Substitutions in a minibinder against a bacterial carrier domain-containing protein

Target sequence: MRYAAMPPDFLKEETAMNDATIELESALEDKLRAFLVRLLKLDEDQPLPADADLIQQIGLDSIEAFDAIATLHELLDAVIPENFNPKVVNSIRTLARYVLDAFGDEAARRFVALDLETVTAFDAEEDL

Starting binder, a 64-residue minibinder: VIEILKKLEKKFKEIFNFLIKNDGDDDDDDEIEKIAMKMYSKVFKQLLPYKRFFRKIRKILKKA

This is the structural model for those sequences.
């Protein structure tokens, strides 16, 4: 019972969650980068590191930030909290951490799994 | 309606610029920052029905 039947200690969720969380954060950063490029029609040739200051690097203004924040919450099927600090748009990394902190891993995984080519939130069809 | 929307947008930009500049490293502005965050969220919700209108306008007026 003690040796042969023991489930692997590999089931330490703490360690597995830390590795999965790191991979999830990295995937979320990549997805948020694609999200911003598509939403704001950014230059795909310009590198956009996760820690780069978005306001300085791409000249993000208040209405672009509004569009990004609002569309992100729409895709997360969530509403903006009462005391929202727009500083979360300072970089892709702060935005990824906001998503994880505010909505948790399950919501972040759903966002990472989205096919941005099929999302209607970017469509201009209602702009007719 | 358009004049009210312009007024809200200007206020929104001012609140945004304040919150972005404040790196959150000072303790003397915590109450002012909290008030500004509440105001930002309130105006954000007021602007939310116009999100696609703003996106359409920005496509037309894209600045170089």
């Amino acid at each position: 019972m003690r040796y042969a039947a023991m489930p692997p200690d590999f089931l330490k969720e703490e360690t597995a969650m830390n590795d999965a969380t790191i991979e999830l954060e990295s995937a979320l950063e990549d997805k948020l980068r694609a999200f911003l490029v598509r939403l704001l029609k950014l230059d795909e040739d310009q590198p956009l590191p996760a820690d780069a200051d978005l306001i300085q690097q791409i000249g993000l203004d208040s209405i672009e930030a509004f569009d990004a924040i609002a569309t992100l919450h729409e895709l997360l099927d969530a509403v903006i909290p009462e005391n929202f600090n727009p500083k979360v748009v300072n970089s892709i990394r702060t935005l990824a951490r906001y998503v994880l902190d505010a909505f948790g891993d399950e919501a972040a995984r759903r966002f990472v799994a989205l096919d941005l080519e099929t999302v209607t939130a970017f469509d201009a069809e209602e702009d007719l | 309606v358009i004049e009210i929307l312009k007024k809200l947008e200007k206020k929104f930009k001012e609140i945004f610029n304040f919150l972005i500049k404040n790196d959150g490293d000072d303790d003397d502005d915590d109450e002012i920052e909290k008030i500004a965050m509440k105001m930002y969220s309130k105006v954000f919700k007021q602007l939310l029905p116009y999100k696609r209108f703003f996106r359409k306008i920005r496509k037309i007026l894209k600045k170089a």

The binder's three helices meet a target surface with a hydrophobic patch at Ile63, Phe66, Ile69 and Ala70. Nearby lie the acidic Asp61, Glu64, Asp67 and Glu74, the stretch from Ile80 to Lys87, and an acidic tail. All structures and binding changes here are a model's predictions, not experimental observations. Each mutant is compared with the reference, the best design so far, which is initially the starting binder. Substituted residues are always the binder's, and their contact partners the target's.

1. Leu48 to Lys changes a helix 2 residue resting on the target's Phe66. The mutant scores far below the reference, and no reliable complex is predicted. A charge is probably hard to accommodate against this hydrophobic patch.

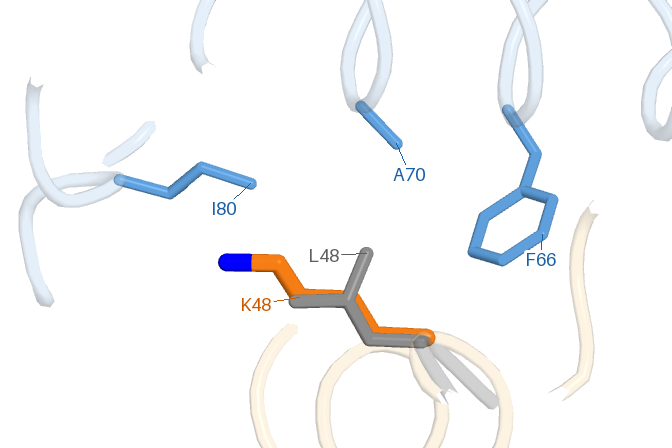
Leu48 to Lys near the target's Phe66, Ala70 and Ile80, with the old side chain gray, the new one orange and target residues blue. The close-ups each come from a single predicted structure, whose polar contacts are dashed; a bond that most other predictions lack is treated as absent in the text.

2. Arg58 to Glu alters a helix 3 residue that forms salt bridges with Asp61 and Glu64 and lies against Ile63. The score falls far below the reference. Glu58 only grazes Ile63 and the bridges are gone, presumably because an acid now faces acids.

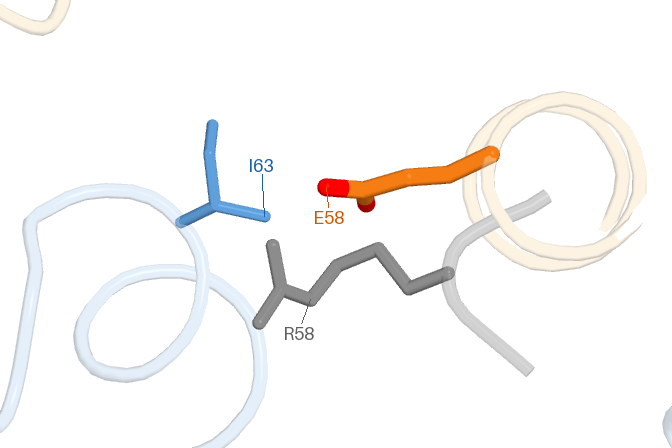
Arg58 to Glu near the target's Ile63, with the old binder overlaid on the new pose.

3. Leu48 to Ile returns to the helix 2 contact with Phe66. This scores about level with the reference, which stays. Ile48 still meets the ring, suggesting that either branched hydrocarbon serves.

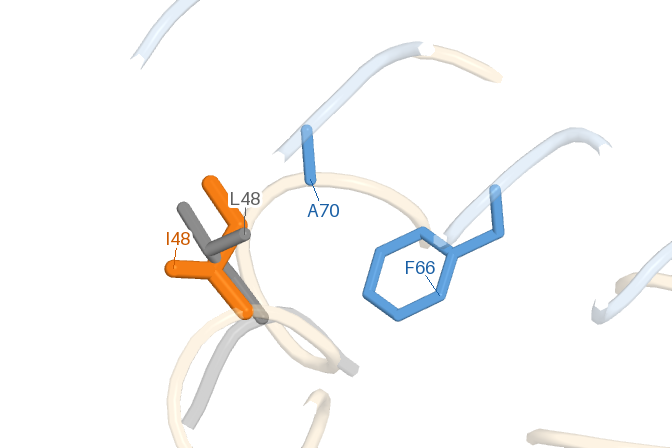
Leu48 to Ile beside the target's Phe66 and Ala70.

4. Lys51 to Glu, Arg52 to Ala and Lys56 to Leu come together in helix 3. Lys51 lies along Phe66, Asp67 and Ala70, hydrogen-bonds to Thr71 and pairs with Glu74; Arg52 pairs with Glu74 and Glu126; Lys56 bonds to the Asp127 backbone. The mutant scores far below the reference, without a dependable pose. Losing so much positive charge opposite an acidic surface is the likely cause, though no substitution can be singled out.

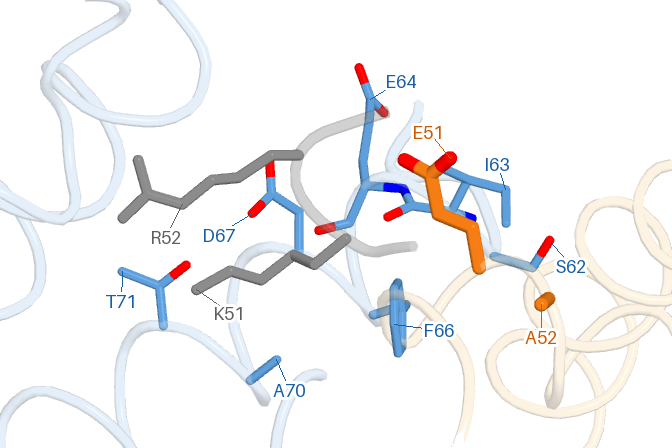
Lys51 to Glu and Arg52 to Ala, overlaid on the earlier pose, near target residues including Phe66, Asp67 and Thr71.

5. Lys51 to Leu changes only the residue reaching from Phe66 to Thr71 and Glu74. It scores below the reference. Leu51 keeps Phe66 and Asp67 but can make neither the hydrogen bond nor the salt bridge, which probably accounts for the drop.

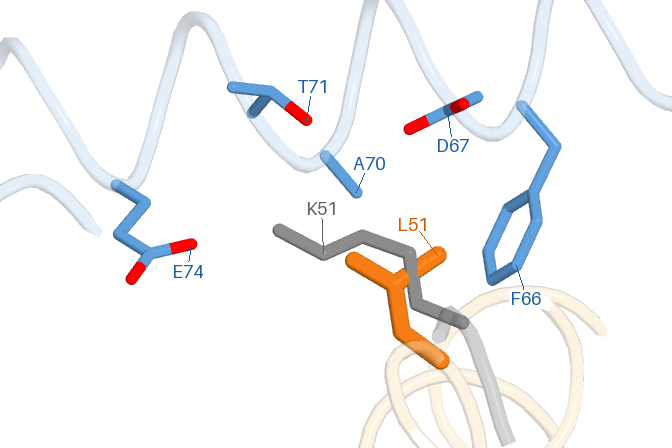
Lys51 to Leu with the target's Phe66, Asp67, Thr71 and Glu74.

6. Lys51 to Met puts an unbranched, neutral chain at that same site. The result is a score below the reference. Met51 covers Phe66 and Ala70 without the polar bonds, so imitating lysine's shape seems insufficient.

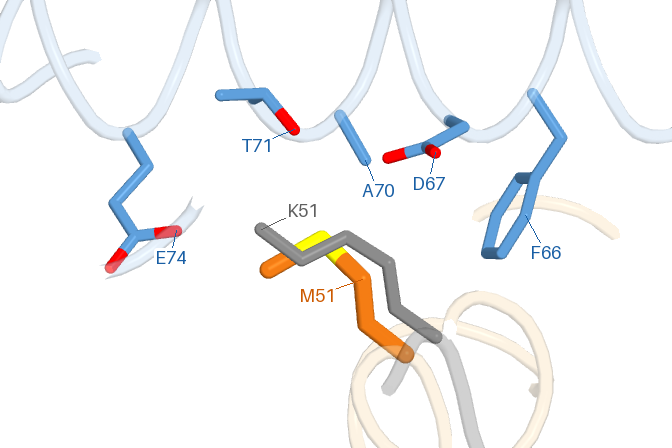
Lys51 to Met with the target's Phe66, Ala70, Thr71 and Glu74.

7. Lys38 to Leu replaces a helix 2 residue that brushes Glu82 and Asn83. The score hardly moves, and the reference stands. Leu38 sits more closely against both, but these polar partners probably offer a hydrocarbon little.

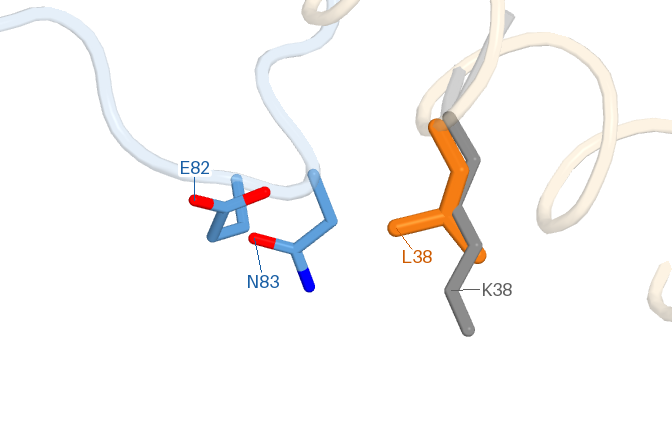
Lys38 to Leu beside the target's Glu82 and Asn83.

8. Asp23 to Glu lengthens a loop residue salt-bridged to the target's Lys87. The mutant scores on a par with the reference and is not kept. Glu23 makes only glancing contact with Lys87, so that bridge appears dispensable.

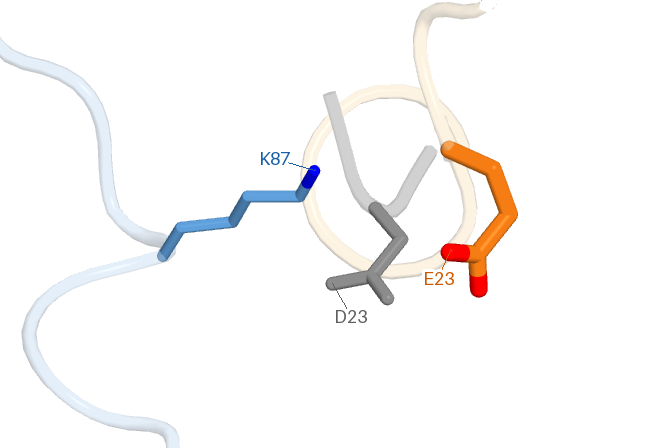
Asp23 to Glu near the target's Lys87.

9. Phe44 to Tyr adds a hydroxyl to the helix 2 ring nestled among Phe66, Ile69, Ala70 and Ile80. It scores much like the reference, which remains. Tyr44 keeps that packing and bonds to the Ala70 backbone, while the binder's Ser41 loses its bond to the Phe84 backbone; gain and loss may cancel.

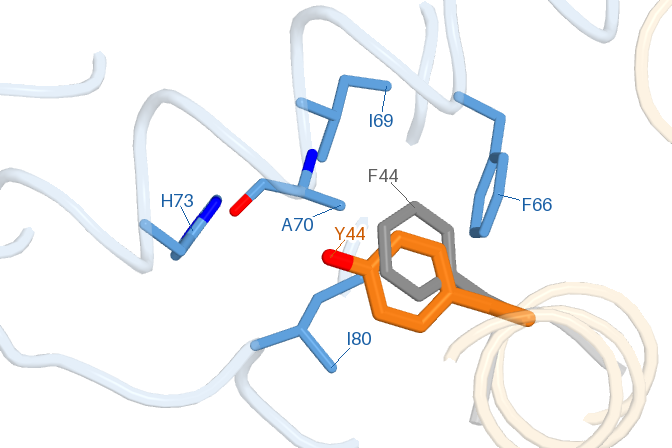
Phe44 to Tyr among the target's Phe66, Ile69, Ala70, His73 and Ile80.

10. Met37 to Glu changes a helix 2 side chain lying across Asn83, Phe84 and Asn85. The mutant lands far below the reference. Glu37 hydrogen-bonds to Asn85 but leaves the other two, and that bond probably cannot repay the lost packing and the cost of desolvating a charge.

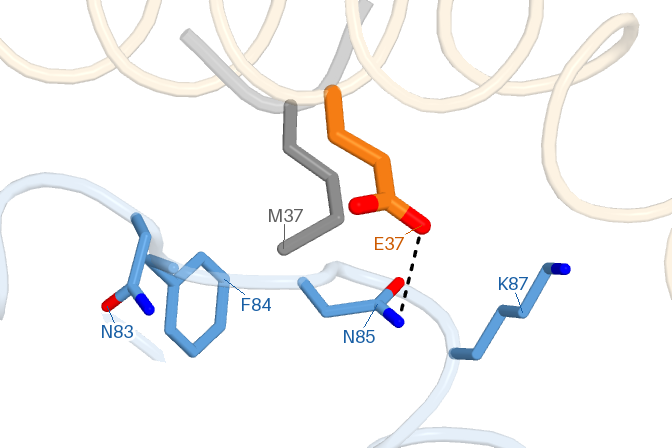
Met37 to Glu near the target's Asn83, Phe84, Asn85 and Lys87.

11. Glu9 to Lys and Lys13 to Arg, in helix 1, accompany Lys51 to Tyr. The old residues touch Ile63, Ser62 and the Phe66 to Glu74 face, respectively. Together they score far below the reference. Lys9 nearly leaves Ile63, Arg13 keeps Ser62, and Tyr51 bonds to Asp67 in place of Thr71 and Glu74. Losing Lys51 likely contributes, as it is costly by itself.

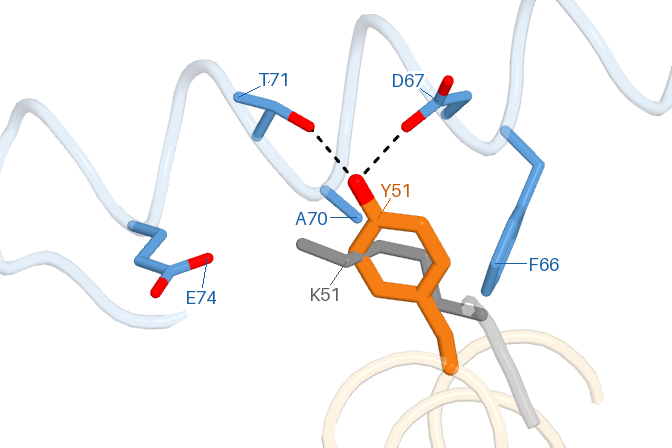
Lys51 to Tyr with the target's Phe66, Asp67, Thr71 and Glu74.

12. Lys62 to Arg concerns a helix 3 residue with no persistent target contact. The score is essentially unchanged, as is the reference. Arg62 merely skims Leu40 and Glu64, apparently too lightly to matter.

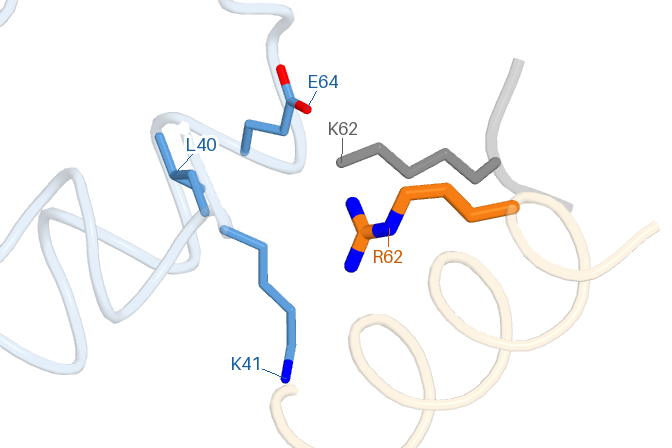
Lys62 to Arg near the target's Leu40, Lys41 and Glu64.

13. Leu47 to Phe enlarges another helix 2 contact with Phe66. This mutant scores below the reference. Phe47 still meets Phe66, but the binder's Phe54 loses Ile63, so the extra ring may crowd its neighbours.

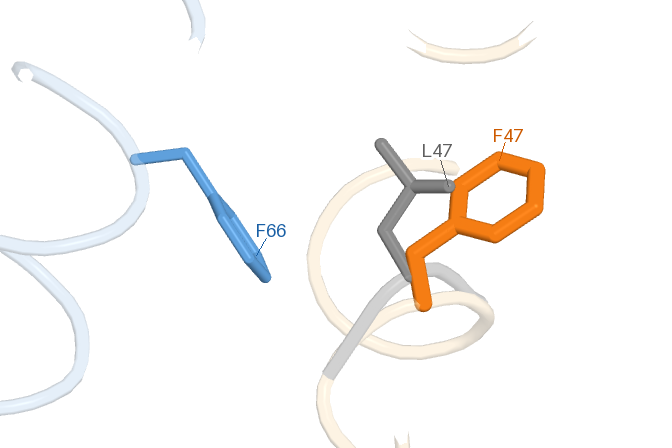
Leu47 to Phe against the target's Phe66.

14. Phe12 to Met, Ser41 to Val and Arg58 to His alter one residue in each helix. Phe12 rests on Phe66, Ser41 bonds to the backbone of Pro81, Glu82 and Phe84, and Arg58 pairs with Asp61 and Glu64. The mutant scores above the reference and replaces it. Met12 keeps Phe66, Val41 fits against Glu82 and Phe84, and His58 hydrogen-bonds to Asp61 while retaining Ile63 and Glu64. The binder's Tyr40 also gains Ile69. Better nonpolar packing may outweigh the lost polar bonds, but the credit cannot be divided.

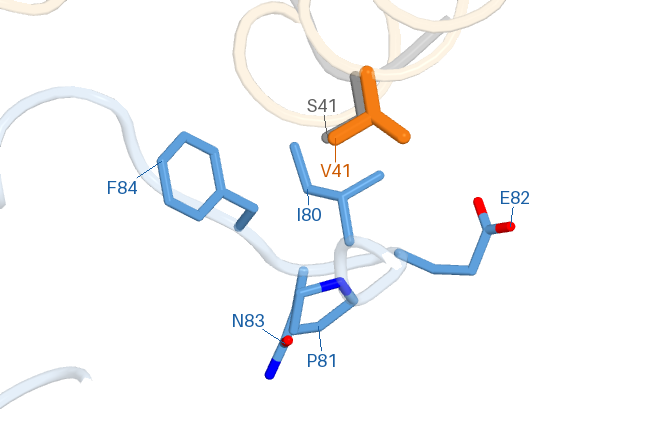
Ser41 to Val beside the target's Ile80 through Phe84.

15. Lys13 to Asp, Met37 to Glu and Tyr40 to Phe are made on the new reference, where the old residues touch Ser62, Asn83 with Asn85, and Ile69 with Phe84 and Pro86, respectively. The combination scores below it. Asp13 bonds to Ser62, Phe40 preserves its packing, and Glu37 again gives up Asn83 while bonding to Asn85. Its earlier showing makes Glu37 the likeliest cause.

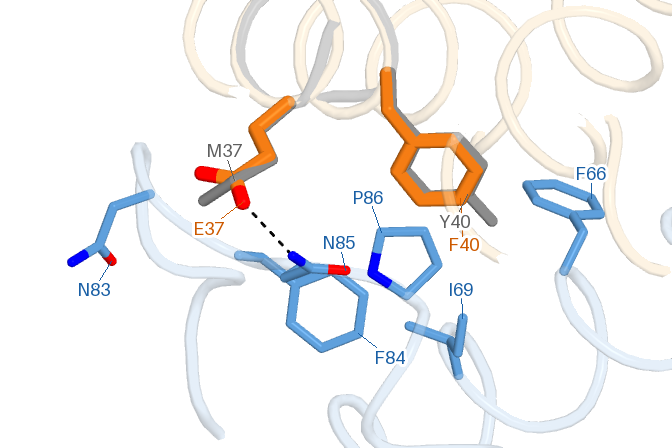
Tyr40 to Phe and Met37 to Glu near the target's Ile69 and Asn83 through Pro86.

16. Phe54 to Val shrinks a helix 3 residue leaning on Ile63. It scores above the reference and is carried forward. Val54 contacts Phe66 instead, and the smaller side chain may let the helix settle better over the hydrophobic patch.

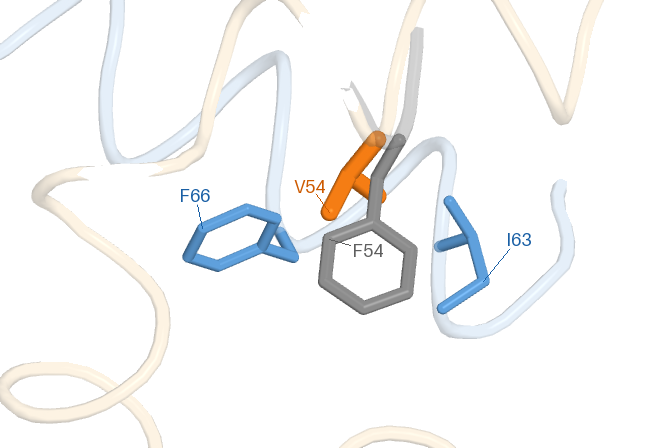
Phe54 to Val with the target's Ile63 and Phe66.

17. Met12 to Phe, Lys13 to Asp and Met39 to Glu are combined. Met12 touches Phe66, Lys13 touches Ser62, and Met39, in helix 2, has no lasting partner. The score drops far below the reference. Phe12 and Asp13 keep those partners and Glu39 finds none, while the binder's Arg52 trades Glu74 for acids in the tail. The local contacts do not explain the drop, though added negative charge may disfavor this acidic target.

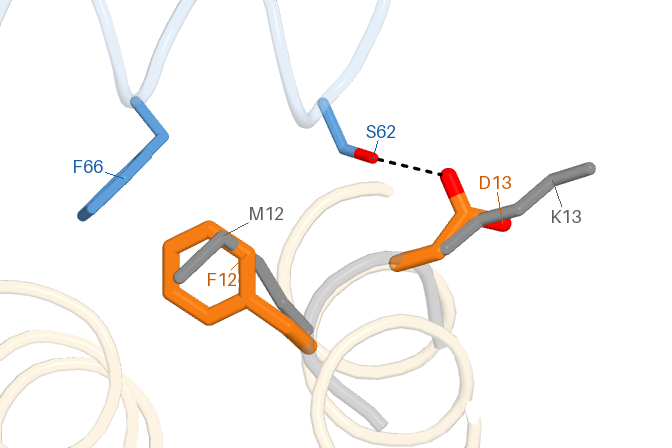
Met12 to Phe and Lys13 to Asp with the target's Ser62 and Phe66.

18. Lys45 to Asn, Lys51 to Arg and Ile57 to Leu span helices 2 and 3. Lys45 lies on Ile80; Lys51 holds Phe66, Ala70, Thr71 and Glu74, with a backbone bond to Asp127; Ile57 has no regular partner. The mutant scores below the reference. Asn45 scarcely reaches Ile80, Arg51 keeps all but Asp127, and Leu57 remains unengaged. The binder's Arg52 and Arg55 also lose bonds to the tail backbone. These losses may add up, but none is isolated.

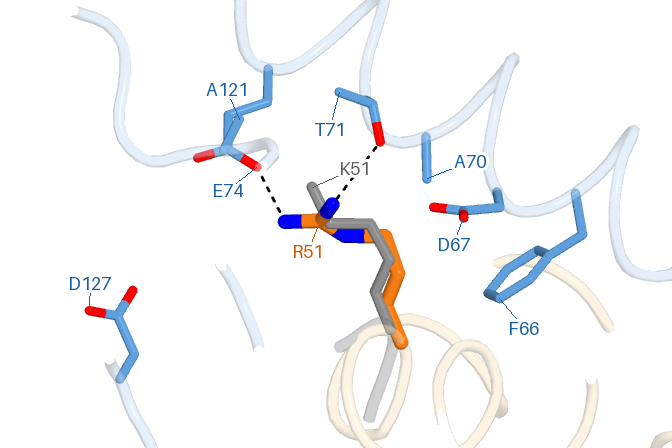
Lys51 to Arg among target residues including Phe66, Thr71, Glu74 and Asp127.

The best design is mutant 16, which carries Phe12 to Met, Ser41 to Val, Phe54 to Val and Arg58 to His. It scores far above the starting binder, and its interface is predicted with confidence.

Final sequence: VIEILKKLEKKMKEIFNFLIKNDGDDDDDDEIEKIAMKMYVKVFKQLLPYKRFVRKIHKILKKA

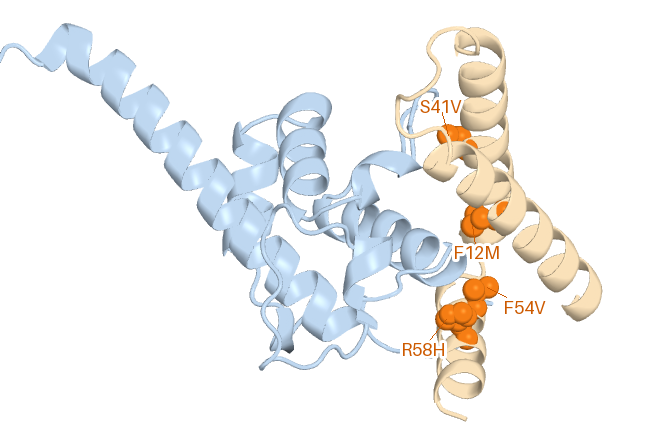
The final complex, with the target pale blue, the binder pale orange and side chains that differ from the start as orange spheres.

The predictions favor a closely fitted nonpolar surface around the target's Phe66 and Ala70, supplied by binder positions 12, 44, 47, 48 and 54. Phe or Tyr serves at 44 and Leu or Ile at 48, while Leu at 47 and Val at 54 are preferred to Phe. The binder's Met37, Tyr40 and Val41 cover the target's Glu82 to Pro86 stretch, with Phe16 also on Pro86, although Val41, like Met12 and His58, is supported only in combination.

Along the acidic flank, the predictions favor Lys at binder position 51, whose chain packs on Phe66 while its tip reaches Thr71 and Glu74. The binder's Arg52 and Arg55 engage Glu74, Asp67 and the tail, and position 58 accepts Arg or His facing Asp61. The changes to avoid are Lys at 48, Glu at 37 or 58, a purely hydrophobic residue at 51, and broad removal of positive charge from helix 3.